The target was a YbjN domain-containing protein from unclassified Candidatus Heimdallarchaeota.

Target sequence: MTESENPMLKKVLGYLDEFEWQPENVEDKDGQVTITLVAQLEIREMSITIKFSEDSHWIYFSALFIPTVANNLENVYKKLLEINYSTTLTKFGLSSNGSIYALTELPSKTLDYDEFLSALRRLTNDVNTFFMPIANLVKTNNDDEEEED

Starting minibinder sequence: MSEAERARLRRENAARLKELMREAERAGEAELLALLRKMEGQNEKGRNLRSIAKIVEKMERMTPEEAREYLREKFGLIFN

Every structure and outcome here was computed, not measured in an experiment.

Think of trial 1, N48E with K74Q, as a downgrade to predicted binding. In the starting binder, Asn48 hydrogen-bonded from a loop to the backbone of target Val38. Binder Lys74, on helix 4, lay against target Phe19, hydrogen-bonded to its backbone and formed a salt bridge with target Glu20. The variant could not be placed reliably on the target. Glutamate lacks asparagine's hydrogen-bond donor and glutamine lacks lysine's charge, so either substitution could have been responsible. The starting design remained the current lead.

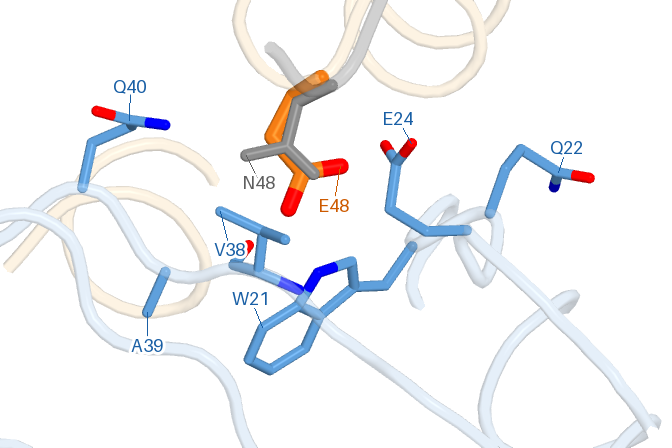
N48E, with the variant laid onto the earlier pose, showing the old side chain in gray, the new one in orange and target residues including Val38 and Gln40 in blue. These views use one predicted model apiece and draw its polar contacts as dashes; a bond that most other predictions lack is treated as absent in the text.

Following I78M in trial 2, predicted binding to the target was enhanced. At this position on binder helix 4, isoleucine and methionine alike rested against target Phe19 and Trp21 and paired backbone to backbone with target Gln40. Elsewhere, binder Lys54 lost its salt bridge to target Asp17. These contacts did not explain the gain, though a flexible, unbranched methionine may have fitted the aromatic rings more comfortably. The variant became the current lead.

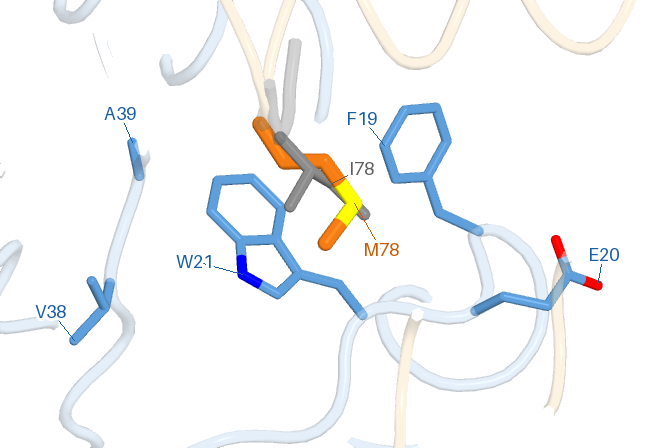
I78M beside target Phe19, Trp21 and Val38.

Due to L77I in trial 3, the modelled interaction was reinforced. Leu77, also on binder helix 4, had nestled among target Phe19, Trp21, Leu120, Arg121 and Thr124. Isoleucine reached target Leu117 as well, and the contact with Thr124 became a hydrogen bond from the binder backbone. Around target Gln40, binder Lys45 gained a contact while Arg47, Phe79 and Asn80 lost theirs. Moving the side chain's branch point probably suited this largely hydrophobic patch. L77I joined I78M in the current lead.

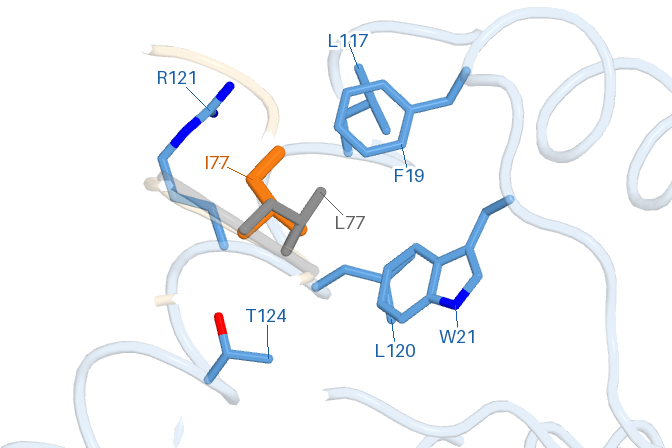
L77I among target Phe19, Trp21, Leu117, Leu120, Arg121 and Thr124.

In trial 4, the predicted affinity of the K74W variant came out far behind that of the current lead. No dependable binding arrangement emerged. Tryptophan is bulky and neutral, so it could not replace the lysine's salt bridge to target Glu20 and may have crowded target Phe19. As in trial 1, losing the positive charge was a plausible cause.

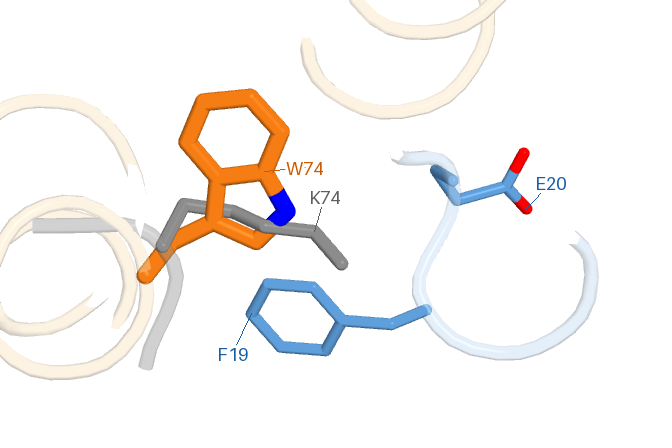
K74W next to target Phe19 and Glu20.

Trial 5 made a double change to the binder, M78T and N80L, and the outcome was a steep decline in predicted binding. Binder Thr78 still touched target Trp21 and kept its backbone bond to Gln40, but no longer reached Phe19. At the binder's C-terminus, Leu80 traded the asparagine's hydrogen bond to target Asn125 for packing against target Leu41, Thr124, Asn125 and Asn128. The shorter, more polar threonine may have left the aromatic patch poorly covered, but the substitutions were not tested separately. Neither was kept.

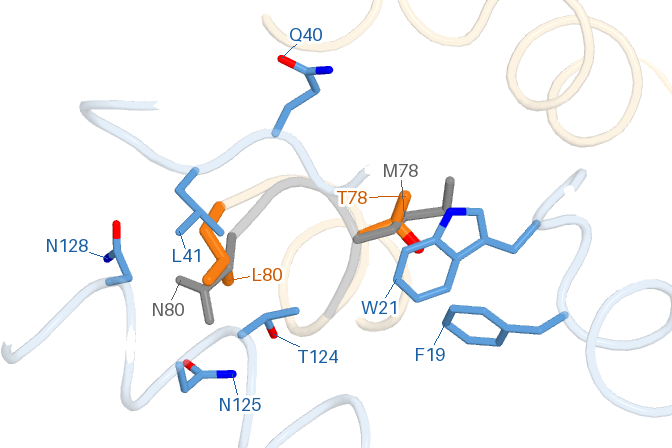
M78T and N80L with target Phe19, Trp21, Leu41 and Asn125.

Were the binder to take on M78H, as it did in trial 6, the expected result would be a large loss of binding. Methionine had sat against target Phe19 and Trp21, whereas the histidine variant had no trustworthy placement. A rigid, polar ring was probably a poor match for this surface. The threonine result was also consistent with a preference for a sizeable nonpolar side chain here.

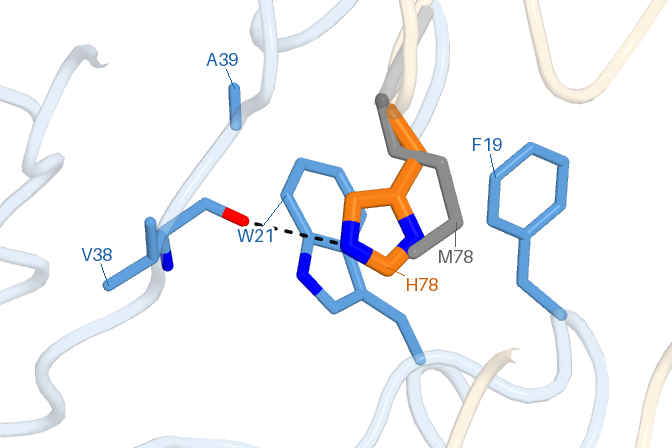
M78H near target Phe19, Trp21, Val38 and Ala39.

Think of S51E, in trial 7, as a major downgrade to computed binding. Ser51, on binder helix 3, had hydrogen-bonded to the backbone of target Glu20 and Gln22. With glutamate there, the binder's position became uncertain. Serine's small hydroxyl can tuck close to a backbone, and a longer, negative side chain likely fitted badly so near the acidic Glu20.

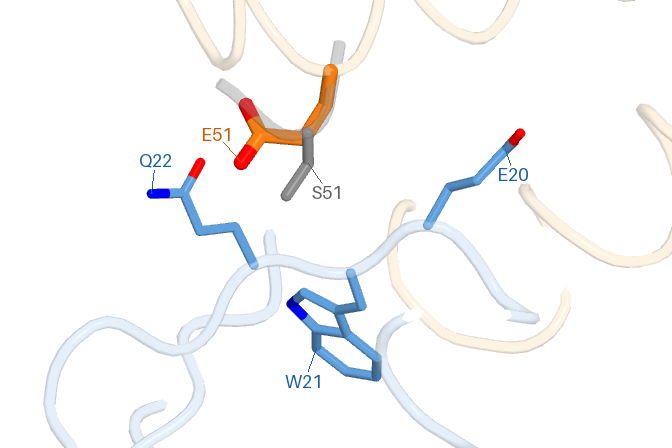
S51E facing target Glu20, Trp21 and Gln22.

Following I55K in trial 8, predicted binding was sharply reduced. Ile55, on binder helix 3, had only grazed target Glu20, and the lysine variant gave no reliable complex. So faint a contact did not explain the loss. Isoleucine may have supported the binder's own fold, a job that a charged residue would do poorly.

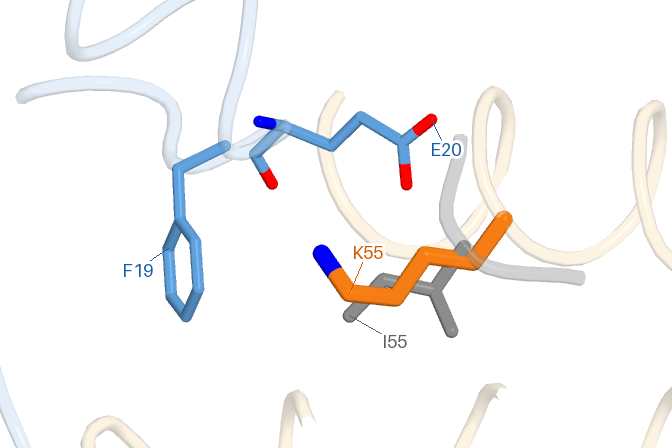
I55K near target Phe19 and Glu20.

Due to F79S and N80S in trial 9, the modelled interaction was severely undermined. In the binder's tail, Phe79 had merely brushed target Gln40, while Asn80 paired its backbone with target Glu42 and hydrogen-bonded to target Asn125. The variant's contacts were too uncertain to read. Small serines may have loosened the tail or fallen short of Asn125, though the blame could not be divided between them.

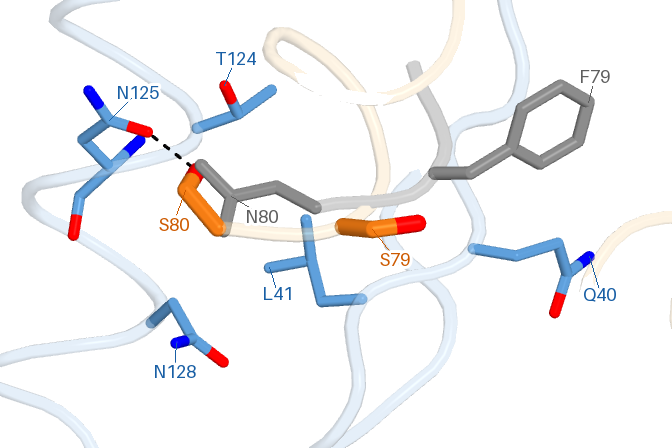
F79S and N80S with target Gln40, Leu41 and Asn125.

The computed affinity of trial 10's variant, N48Q with R50H, came out far behind the current lead's. Binder Asn48 had bonded to the backbone of target Val38, and Arg50, on binder helix 3, had lain along target Gln22. The variant found no convincing way to sit on the target. Glutamine's extra carbon could have misplaced the amide, histidine could have lacked arginine's reach, or both.

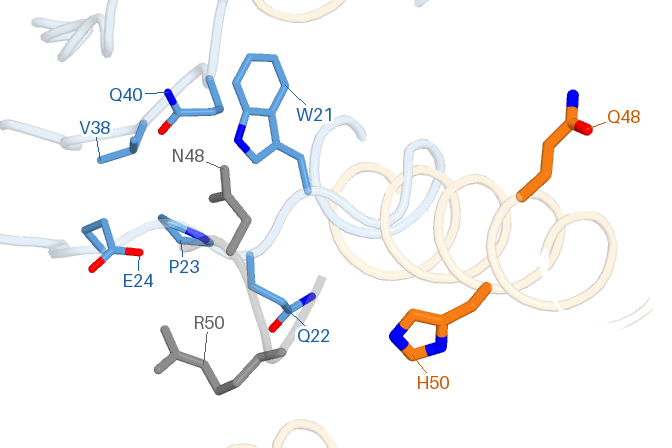
N48Q and R50H, laid onto the earlier pose, beside target Gln22, Pro23, Val38 and Gln40.

Trial 11 brought the substitutions E23R and E65A, and the outcome for predicted binding was essentially no change. These binder positions, on helices 1 and 4, had no lasting contact with the target before or after. Making the binder more positive away from the interface apparently offered little, and the current lead stayed as it was.

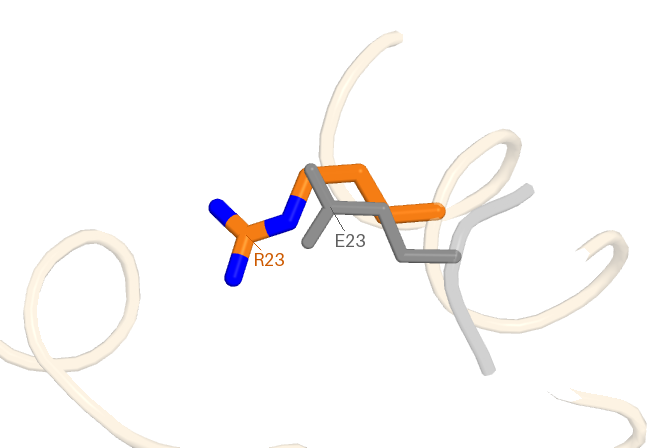
E23R, with no target residue close enough to be drawn.

Were the binder to adopt F79M, as in trial 12, the predicted result would be much weaker binding. Like the phenylalanine before it, methionine only skimmed target Gln40. Binder Arg47 and Asn80 regained contact with that glutamine and binder Lys45 lost it, a reshuffle that did not account for the drop. The ring may have helped to hold the tail in shape.

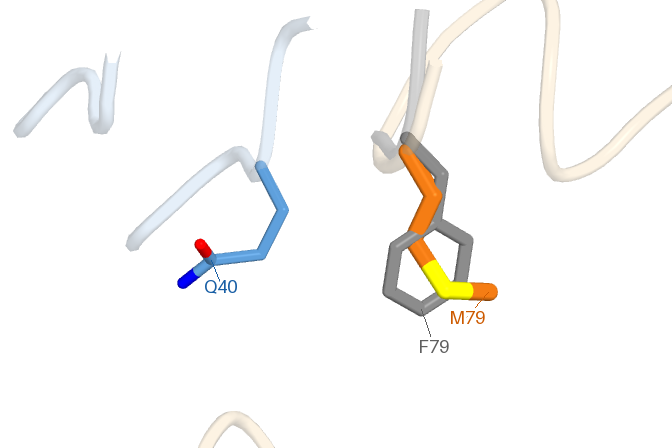
F79M beside target Gln40.

Think of trial 13's E73K as a downgrade to modelled binding. Glu73, on binder helix 4, had leaned on target Phe19 and formed a salt bridge with target Arg121. Lysine lost the bridge and hardly met Phe19. Placing a positive charge near the arginine probably turned an attraction into a repulsion.

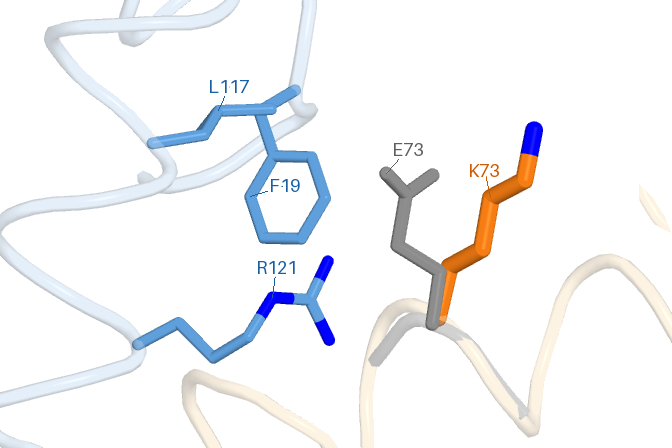
E73K with target Phe19, Leu117 and Arg121.

Following K58D in trial 14, computed binding was greatly reduced. Lys58, on binder helix 3, had formed a salt bridge with target Glu20, and aspartate put a negative charge beside that glutamate instead. Binder Lys74 also lost its bridge to Glu20, and binder Tyr70 lost its packing there. The charge reversal seemed to unsettle the whole cluster around this target residue.

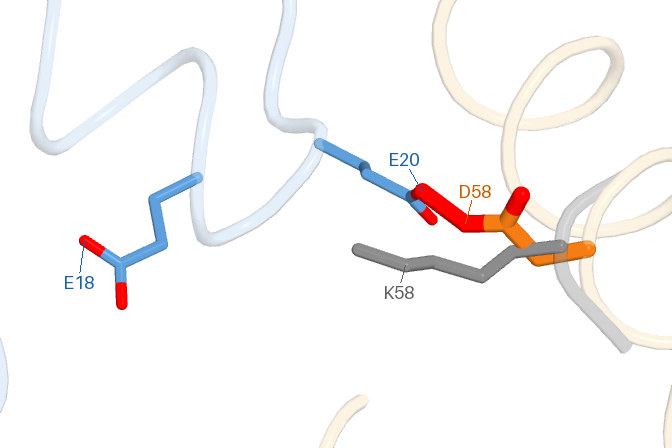
K58D near target Glu18 and Glu20.

Due to Y70L and E73F in trial 15, the predicted interaction was badly undermined. On binder helix 4, Tyr70 had touched and hydrogen-bonded to target Glu20, while Glu73 had engaged target Phe19 and Arg121. The variant could not be positioned with confidence. Leucine has no hydroxyl and phenylalanine no charge, so losing either polar interaction might have contributed.

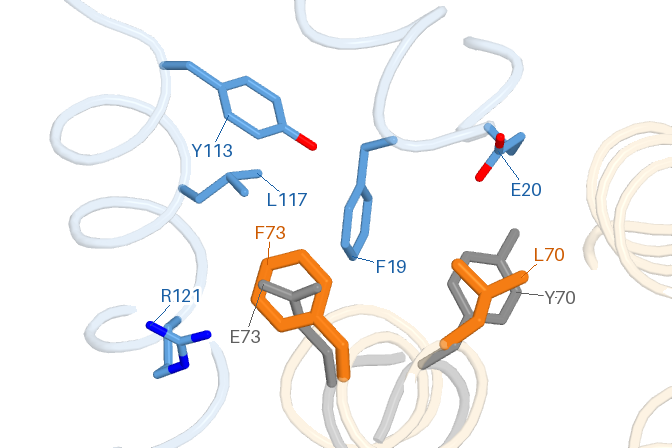
Y70L and E73F with target Phe19, Glu20, Leu117 and Arg121.

Set against the current lead, the S51R variant of trial 16 came out far behind in predicted affinity. Where serine had bonded to the target backbone at Glu20 and Gln22, arginine yielded no credible arrangement. Long side chains of either charge had now fared badly, which suggested that small size and a well-placed hydroxyl mattered most.

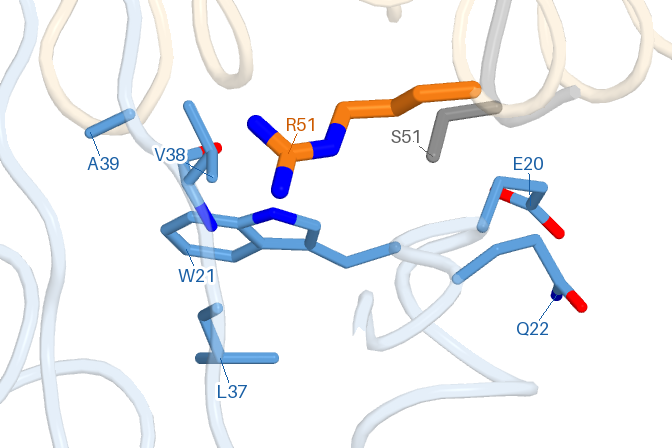
S51R, laid onto the earlier pose, near target Glu20, Trp21, Gln22 and Val38.

The change in trial 17 was F79Y, and the outcome was a large decline in expected binding. Tyrosine pressed more fully against target Gln40 than phenylalanine had, and binder Lys38 gained a salt bridge to target Glu42, although binder Lys45 left Gln40. These contacts offered no clear reason for the decline. Perhaps the ring's surroundings could not accommodate a polar hydroxyl.

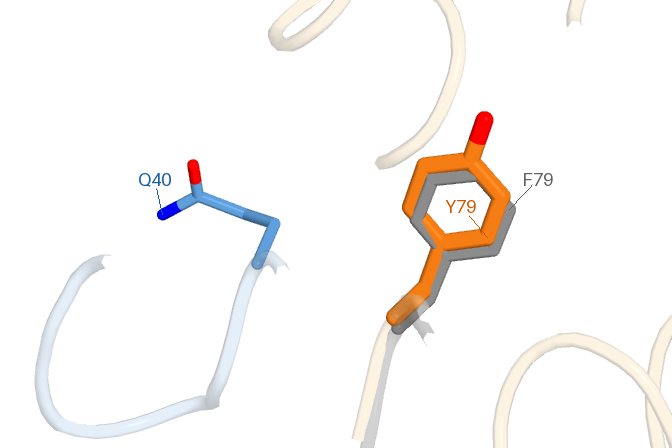
F79Y beside target Gln40.

Were the binder to carry K54Y, as in trial 18, the modelled result would be a heavy loss of binding. In the current lead, Lys54 on helix 3 lay across target Glu20 and Gln22 and again formed its salt bridge with target Asp17. The tyrosine variant had no well-defined placement. A stiff, neutral ring likely suited this acidic stretch less than a flexible, positive chain.

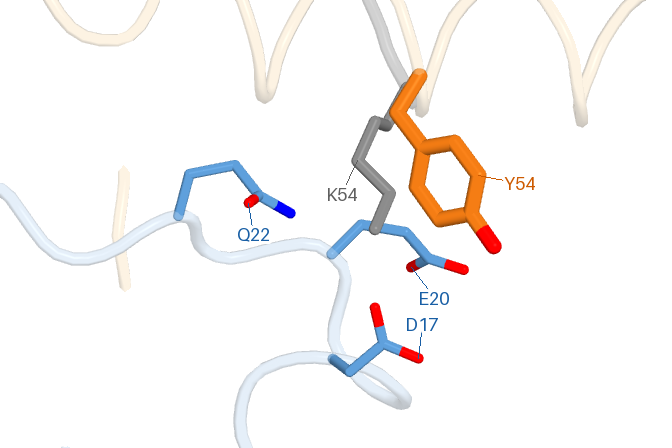
K54Y facing target Asp17, Glu20 and Gln22.

Think of trial 19, Q42Y with R61K, as an upgrade to predicted binding. On binder helix 2, Tyr42 rested against target Gln40, as the glutamine had. Binder Arg47 and Phe79 also closed in on Gln40 and binder Asn48 gained a hydrogen bond to it, while binder Lys45 lost contact. Position 61, on binder helix 3, made no persistent target contact with either side chain. The broad tyrosine ring may have organized the residues around Gln40, but neither substitution was tested alone. Both were kept.

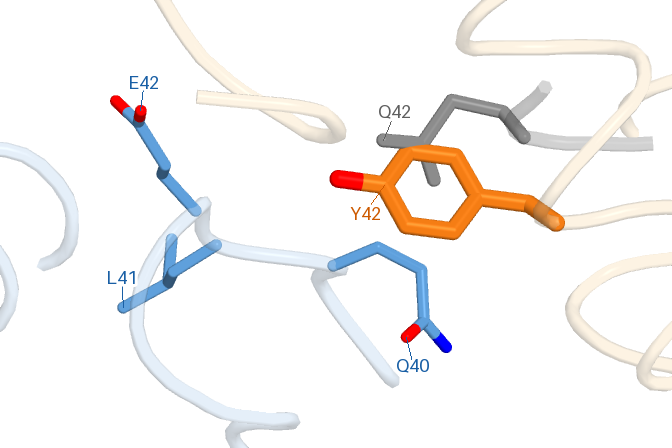
Q42Y near target Gln40, Leu41 and Glu42.

That variant was the best design overall. It carried Q42Y, R61K, L77I and I78M, had a confidently modelled interface, and was predicted to bind far better than the starting design.

Final sequence: MSEAERARLRRENAARLKELMREAERAGEAELLALLRKMEGYNEKGRNLRSIAKIVEKMEKMTPEEAREYLREKFGIMFN

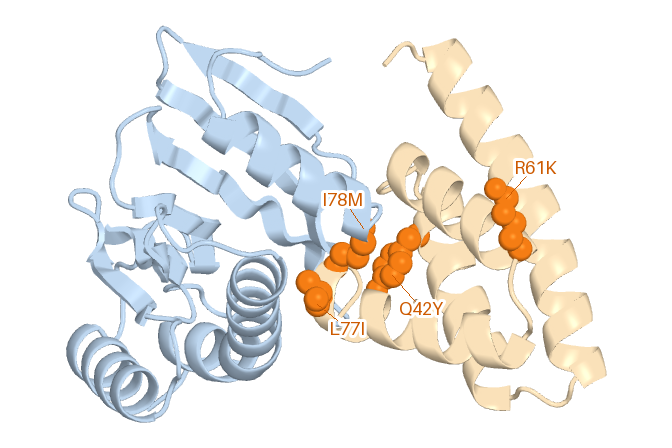
The whole final complex, with the target in pale blue, the binder in pale orange and the side chains that differ from the start as orange spheres.

For this target, the predictions favored nonpolar side chains of the right shape over its Phe19 and Trp21: isoleucine at binder position 77 and methionine at 78. Around target Glu20, they favored positive charges and hydrogen-bond donors, supplied by binder Lys54, Lys58, Tyr70 and Lys74, while binder position 73 did better as a glutamate near target Arg121. Along the target's exposed backbone, the best design kept a small serine at binder position 51, together with Asn48, Arg50 and Asn80, which were only ever changed in paired substitutions. Beside target Gln40, it had phenylalanine at binder position 79 and tyrosine at 42, the latter tested only with R61K.

The predictions argued against polar residues at binder position 78, long side chains at 51, a lysine at 55, replacing Phe79 even with a close relative, and removing or reversing the positive charges around target Glu20.